The binder covered a loop-rich surface of an AMP-activated protein kinase glycogen-binding domain-containing protein from Neocallimastigaceae, where aromatic, aliphatic and charged side chains lay beside exposed backbone. The binder was an antibody Fv. All structures and binding effects described here were computed, and none was measured.

Target sequence: MTKQQNKNLQPVLFRWKFGGKKVFLTGTFDNWQVSVPMMLDPEAPEEHIATLYLDRSKTHEFKFIVDGTWRLSADFETCDDHSGNFNNVLYPLPPQLLQHRFSHSKMNYAIPNRR

Starting Fv: VH: EVQLQESGPSLVKPSQTLSLTCSVTGDSITSSLWSWIRKFPGNKLEYMGYISYLGRTYYHPSLKSRISITRDTSKNQYYLQLNSVTTEDTATYYCASGALTVWGAGTTVTVSS VL: DIVLTQSPATLSVTPGDSVSLSCRASQSVNGDLHWYQQKSHESPRLLIKYATTSASGIPSRFSGSGSGTDFTLSINSVETEDFGMYFCQQLNSRLSTFGGGTKLEIK

Co-folded model of the target and the binder:
Amino acid sequence: MTKQQNKNLQPVLFRWKFGGKKVFLTGTFDNWQVSVPMMLDPEAPEEHIATLYLDRSKTHEFKFIVDGTWRLSADFETCDDHSGNFNNVLYPLPPQLLQHRFSHSKMNYAIPNRR
Amino acid sequence: EVQLQESGPSLVKPSQTLSLTCSVTGDSITSSLWSWIRKFPGNKLEYMGYISYLGRTYYHPSLKSRISITRDTSKNQYYLQLNSVTTEDTATYYCASGALTVWGAGTTVTVSS
Amino acid sequence: DIVLTQSPATLSVTPGDSVSLSCRASQSVNGDLHWYQQKSHESPRLLIKYATTSASGIPSRFSGSGSGTDFTLSINSVETEDFGMYFCQQLNSRLSTFGGGTKLEIK
């Protein structure tokens, strides 16, 4: 578990820019337990952020909970959950990007905002 | 500020390929999803498909056999190709950010003999 | 596809009137619904995101409500600049779908 995840782990900045007071992130990475609070971005005080270290060789499905209501973000791709609903999704990075360590902050799925 | 601008022909003959370009300024096309949407006469909107940060595409099922969305990251442009057009493809074509918060001005394409 | 039905198709009003525009989804989209305004020869302009949240720079007379399958855009005291087309869009599927639109026109 730890060695493979460490080899492919990358920081992923999640951003919710669509309003709300209390925002959580949940998904396959926390077993859907709604355990990731999102905090206001000091540099964009109406937007919420969270950074997770994720194994980017795997698919990660997720959703946002905004003031108690489940939401999909339009900034991420979506996929079927095969029960009539949909989740946001991050697909695996190609192996060459994992091997080279993406050195730019240009990866789109919650890319860190470096001011 | 992100800005999008469509370019391409305004008239295409049936059975030909419609090709459009979206030029993006103010953001890199590798940092987001980028979409093509069209509005038919009568004001119906159709989400045609998108290209993602890694070049993954997803298309409306009704267009899947005829549509291609591609990009050129060095020019910061992405493209629409729609093959074998008919008069039913007459529409105003828009490029837009994935969240659809920013739209291009739109380009009207007429398909007629 | 998730079908969005907007009603009425046309709404004729006098400036100063308050109006409500309806968008009904064929299945629940939770709160994943946007509202757009489109004036003649312009691109769509985002008004309301996720059913209830005003987009940046949108006048306070615009508000959104609803969840699940029934959504409403309200315009409190219509101004002459508000005439045009209004569309809803759902974002609870792999590709968005749009409503057929409501034309807001001067009476």

Numbering runs sequentially along each chain rather than by an antibody scheme. Binder residues are labelled VH or VL, and all others belong to the target.

At the start, VH Leu33, Tyr50, Ser52 and Arg56 gathered around Glu77, while VL Asp32 and Tyr50 met Arg71 and Leu72. Each candidate was built on, and compared with, the best design so far, called the reference.

## Candidate 1

VH S32Y with VL K49E came out behind in the prediction. VH Tyr32 reached Ile111 and Pro112, where serine had made no steady contact. However, VL Glu49 gave up lysine's hydrogen bond to the Lys17 backbone and only grazed Phe18, and VL Asp32 lost its hold on Arg71 and the Leu72 backbone. These losses may have outweighed the new packing.

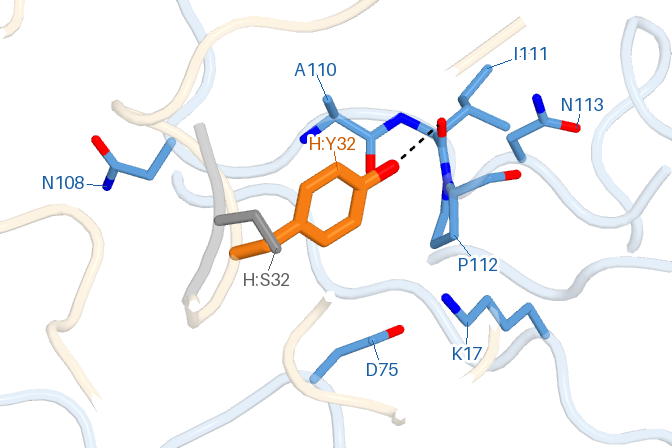
VH S32Y near Ile111 and Pro112, with the old side chain gray, the new one orange and target residues blue, as in the other close-ups. Here and below, any dashes link polar atoms that lie close in one sampled model; the description keeps to bonds found in a majority of the models.

## Candidate 2

VH S52N and VL N92Q were predicted to improve binding. VH Asn52 added a hydrogen bond to Glu77, which serine had only rested against. The longer VL Gln92 kept Leu72, reached Phe86 and bonded through its backbone to Thr78, as VL Arg94 now did too. Either amide could have contributed, and both entered the reference.

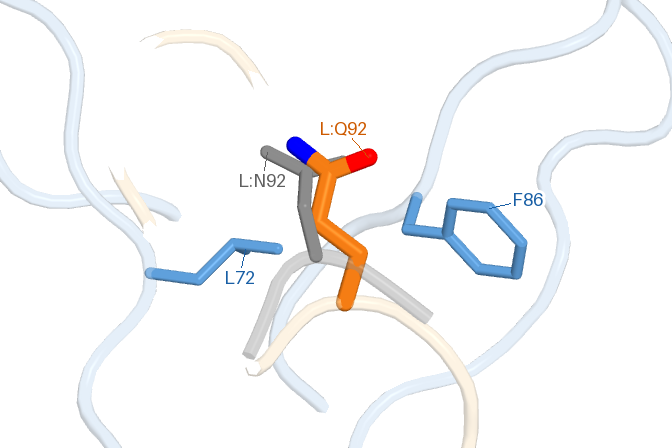
VL N92Q beside Leu72 and Phe86.

## Candidate 3

The calculation favored VH Y53R with VL K49L. VH Tyr53 had lain against Leu90 and Tyr109 and bonded to the Tyr91 backbone. Arginine kept the Tyr109 packing and bonded to the backbones of Asp75 and Tyr109, a natural role for a long hydrogen-bond donor. VL Leu49, a framework residue, met Phe18 as lysine had, but without a charge. Both mutations were carried forward.

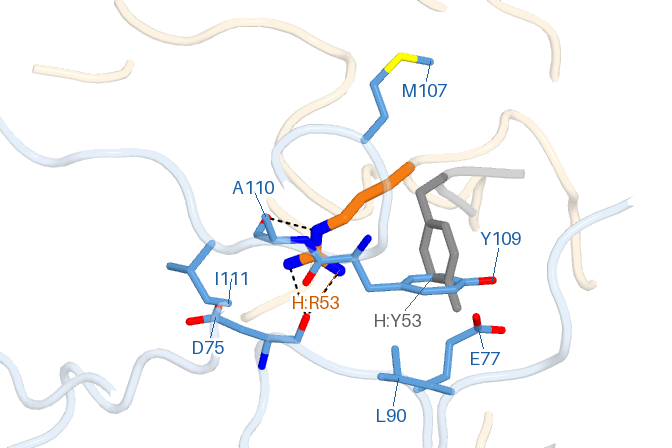
VH Y53R near Asp75, Leu90 and Tyr109.

## Candidate 4

VH L54H plus VL Y50F produced a large predicted loss, and the pose shifted. VL Phe50 still met Trp16, Phe18 and Arg71 but, lacking a hydroxyl, lost the hydrogen bonds to the Leu72 and Ala74 backbones. VH His54 kept leucine's contact with Leu93 but not with Tyr109. The hydroxyl was a likely anchor, although it was not tested alone.

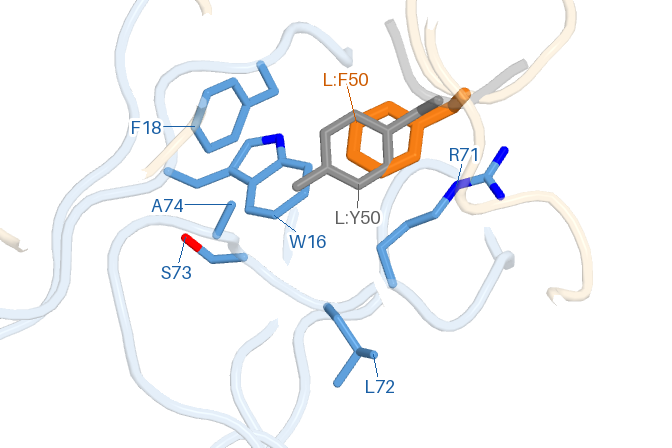
VL Y50F among Trp16, Phe18, Arg71, Leu72 and Ala74.

## Candidate 5

VH S31N and VH L100G left predicted binding about the same. VH Asn31 lay against Pro112 just as serine had, and VH position 100 made no steady contact before or after. Gains and losses elsewhere may have cancelled, and the reference stayed.

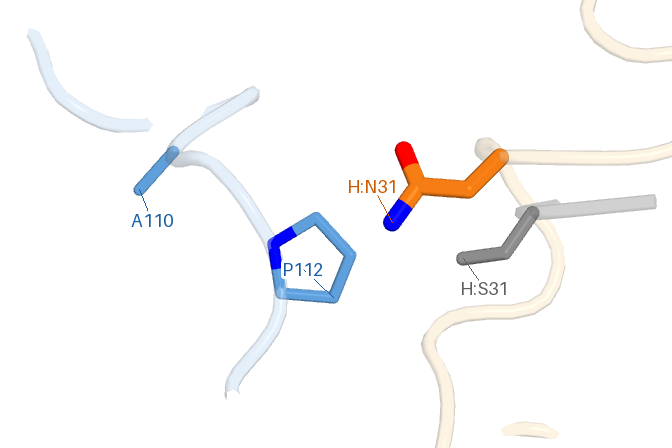
VH S31N beside Ala110 and Pro112.

## Candidate 6

The combination of VH L33F, VH Y50L, VL G31Y and VL L91A was expected to hurt. VH Phe33 added Asp75 to its contacts, VL Tyr31 reached Thr69, and VL Ala91 remained marginal. VH Leu50, however, could not replace tyrosine's hydrogen bond to Glu77 and hardly reached it. Removing a donor from that carboxylate was one plausible cost.

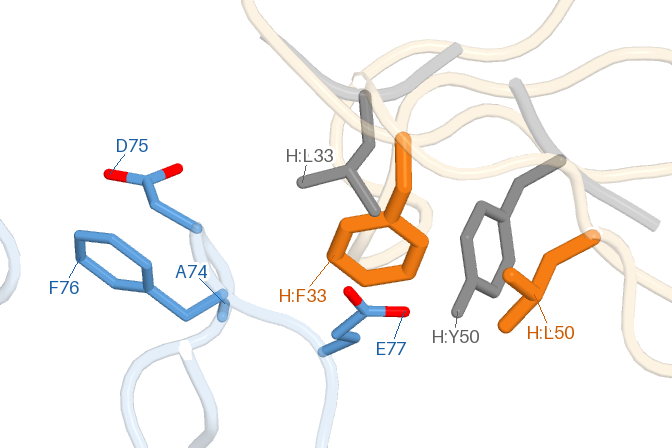
VH L33F and Y50L near Asp75, Phe76 and Glu77.

## Candidate 7

VH R53Y, VL L49K, VL Q92N and VL S93T came out far behind in the prediction. The first three undid accepted mutations. VH Tyr53 bonded to the target's Arg56 instead of the Asp75 and Tyr109 backbones, while VL Lys49 still met Phe18. VL positions 92, 93 and 94 all lost their backbone bonds to Thr78, suggesting that this loop's placement mattered.

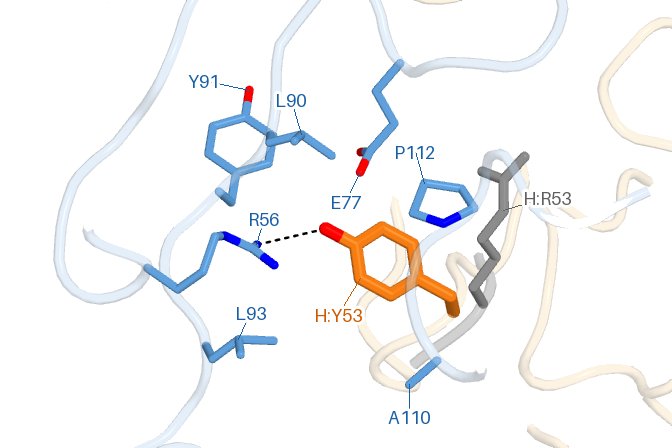
VH R53Y with the target's Arg56, Glu77, Leu90 and Tyr91.

## Candidate 8

VL L91E with VL R94N was strongly disfavored by the calculation. VL Asn94 made several hydrogen bonds to Thr78 but surrendered arginine's salt bridge to Glu77 and its packing on Tyr91. VL Glu91 pressed against Ala74, which leucine had only brushed. Removing a positive charge and adding a negative one probably suited this acidic loop poorly.

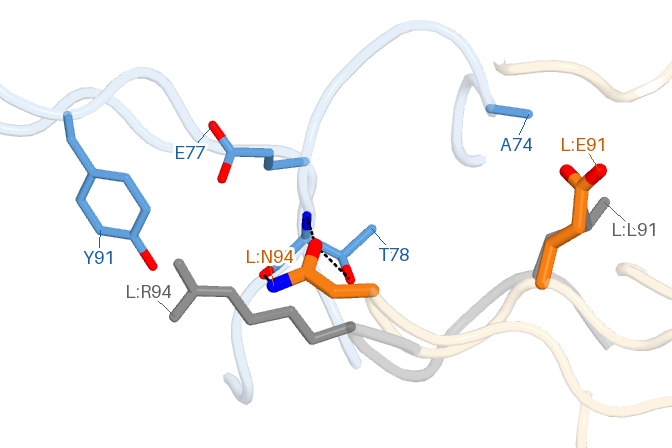
VL R94N and L91E near Ala74, Glu77, Thr78 and Tyr91.

## Candidate 9

VH R53M and VL L91V were predicted to impair binding greatly. VH Met53 settled against Ala110 and could not donate arginine's hydrogen bonds to the Asp75 and Tyr109 backbones. VL Val91, like leucine, made only glancing contacts. The clearer change was at VH 53, where a long side chain alone seemed insufficient.

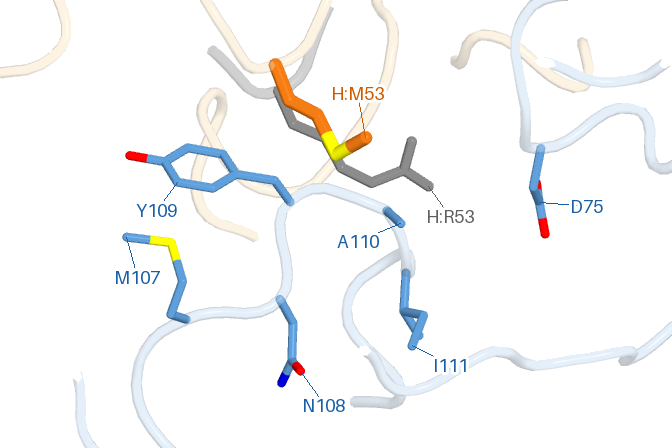
VH R53M near Asp75, Tyr109 and Ala110.

## Candidate 10

A large predicted loss followed VL Y50D with VL L91H. VL Asp50 formed a salt bridge with Arg71 but abandoned tyrosine's packing on Trp16, Phe18 and Leu72, along with both backbone hydrogen bonds. VL His91 moved against Ala74. One ion pair apparently could not replace a ring that served both nonpolar and polar partners.

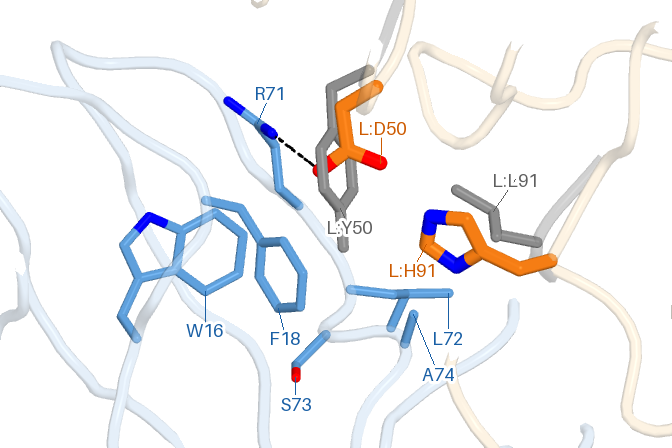
VL Y50D and L91H with Trp16, Phe18, Arg71, Leu72 and Ala74.

## Candidate 11

VH S28F, I29V, S31N and G98D together gave a predicted gain and became part of the reference. Their own contacts did not explain it: VH 28 and 29 made no steady contact, VH Asn31 only brushed Pro112 and Arg114, and VH 98 still just grazed Ala74. Elsewhere, VH Arg53 exchanged its Tyr109 bond for a salt bridge with Asp75, and VH Ala99 left Ala74 to pack on Asp75 and bond through its backbone to Lys17. The effect may have been indirect, through loop shape.

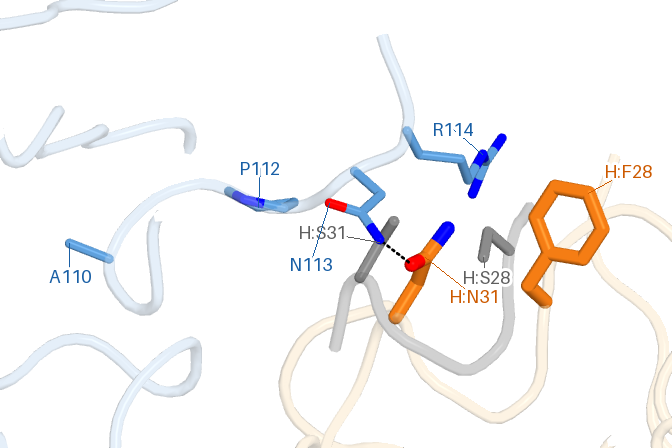
VH S31N and S28F with Pro112, Asn113 and Arg114.

## Candidate 12

VH G26W, VH D27Y, VL Q27N and VL G31Q made little predicted difference and were not kept. VH Trp26 skimmed Arg115, VH Tyr27 reached Asn113 and VL Gln31 met Thr69, while the shorter VL Asn27 lost glutamine's bond to the Gly84 backbone. These peripheral changes either mattered little or offset one another.

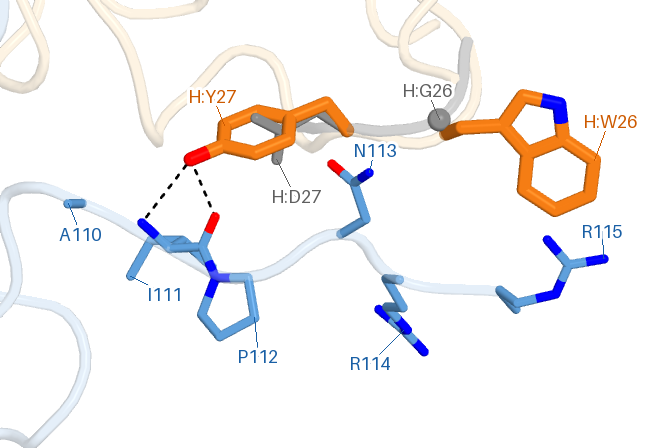
VH D27Y and G26W near Asn113, Arg114 and Arg115.

## Candidate 13

VH D98G with VH L100S was disfavored by the calculation. Neither position had more than slight contact before or after, yet VH Arg53 lost its Asp75 salt bridge and VH Ala99 returned from Lys17 and Asp75 to Ala74. This mirrored candidate 11 and hinted that VH Asp98 organized its neighbors, though VH L100S could also have contributed.

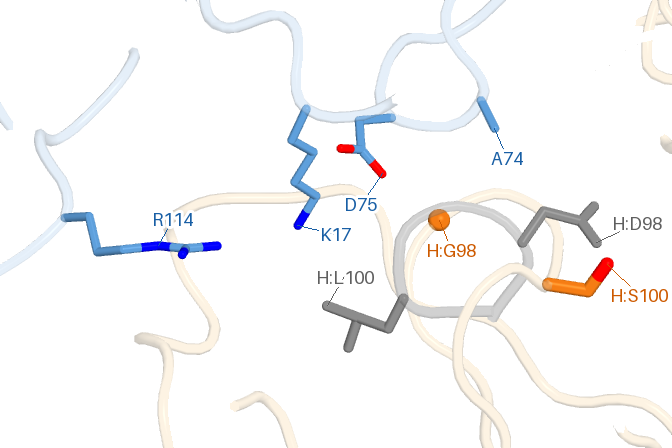
VH D98G and L100S near Lys17, Ala74, Asp75 and Arg114.

## Candidate 14

VL D32E and VL R94H were expected to hurt severely. No reliable binding arrangement emerged, so the new contacts could not be read. VL Asp32 had met Arg71 and bonded to the Leu72 backbone, and VL Arg94 had paired with Glu77. Glutamate may have been too long for the first role, and histidine too short and weakly charged for the second.

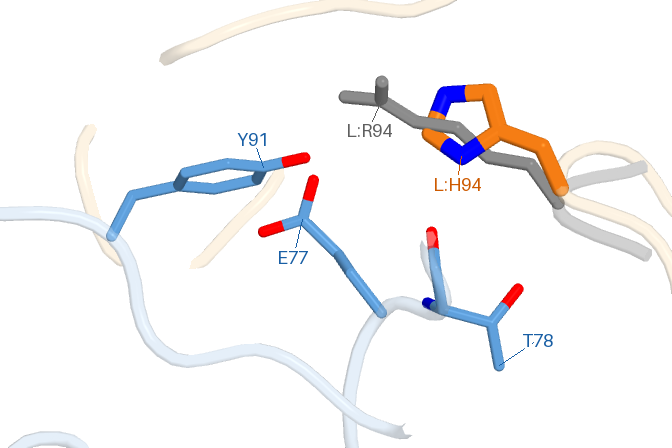
VL R94H near Glu77, Thr78 and Tyr91.

## Candidate 15

VL N30V plus VL Y50L fell far behind in the prediction, again without a trustworthy pose. VL Asn30 had only brushed Trp70, whereas VL Tyr50 had supplied aromatic packing and two backbone hydrogen bonds. Leucine offered neither ring nor hydroxyl, making it the likelier cause.

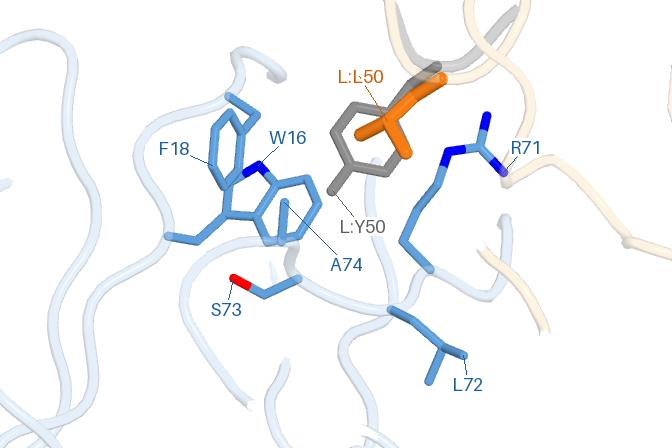
VL Y50L, overlaid on the reference pose, with Trp16, Phe18, Arg71, Leu72 and Ala74.

## What the target wanted

Candidate 11 was the best design, far ahead of the start in the prediction and with a confidently modelled interface. It carried VH S28F, I29V, S31N, S52N, Y53R and G98D, and VL K49L and N92Q.

Its sequence: VH: EVQLQESGPSLVKPSQTLSLTCSVTGDFVTNSLWSWIRKFPGNKLEYMGYINRLGRTYYHPSLKSRISITRDTSKNQYYLQLNSVTTEDTATYYCASDALTVWGAGTTVTVSS VL: DIVLTQSPATLSVTPGDSVSLSCRASQSVNGDLHWYQQKSHESPRLLILYATTSASGIPSRFSGSGSGTDFTLSINSVETEDFGMYFCQQLQSRLSTFGGGTKLEIK

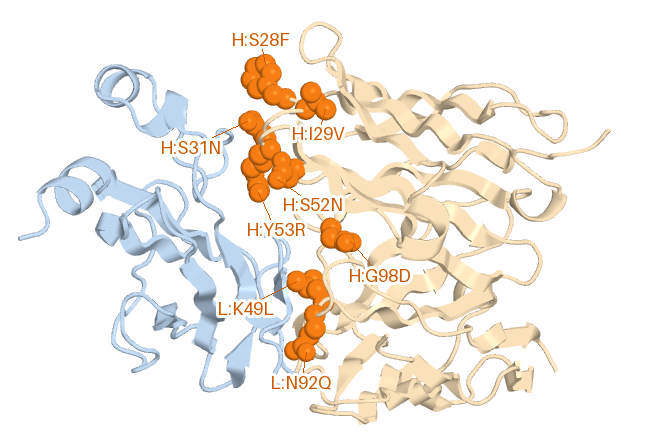
The final complex, with the target pale blue, the binder pale orange and side chains differing from the start as orange spheres.

Because mutations always came in groups, individual roles remained inferences. The predictions favored donors and positive charge around the acidic loop: VH Tyr50, VH Asn52 and VL Arg94 at Glu77, and VH Arg53 at Asp75, perhaps supported indirectly by VH Asp98. They also favored tyrosine at VL 50, with its ring against Trp16, Phe18 and Arg71 and its hydroxyl toward the target backbone, and the short VL Asp32 beside Leu72.

Nonpolar contacts completed the favored interface: VL Leu49 on Phe18, VH Leu33 on Phe76, VH Leu54 on Tyr109, and the stem of VL Gln92 on Leu72 and Phe86. The backbones of VL 92 and 94 held Thr78.

The calculations argued against replacing either chain's Tyr50, VH Arg53 or VL Arg94, and against trading central hydrogen bonds for extra packing at the rim. Every candidate that altered VL Leu91 was also disfavored, though each carried another plausible cause.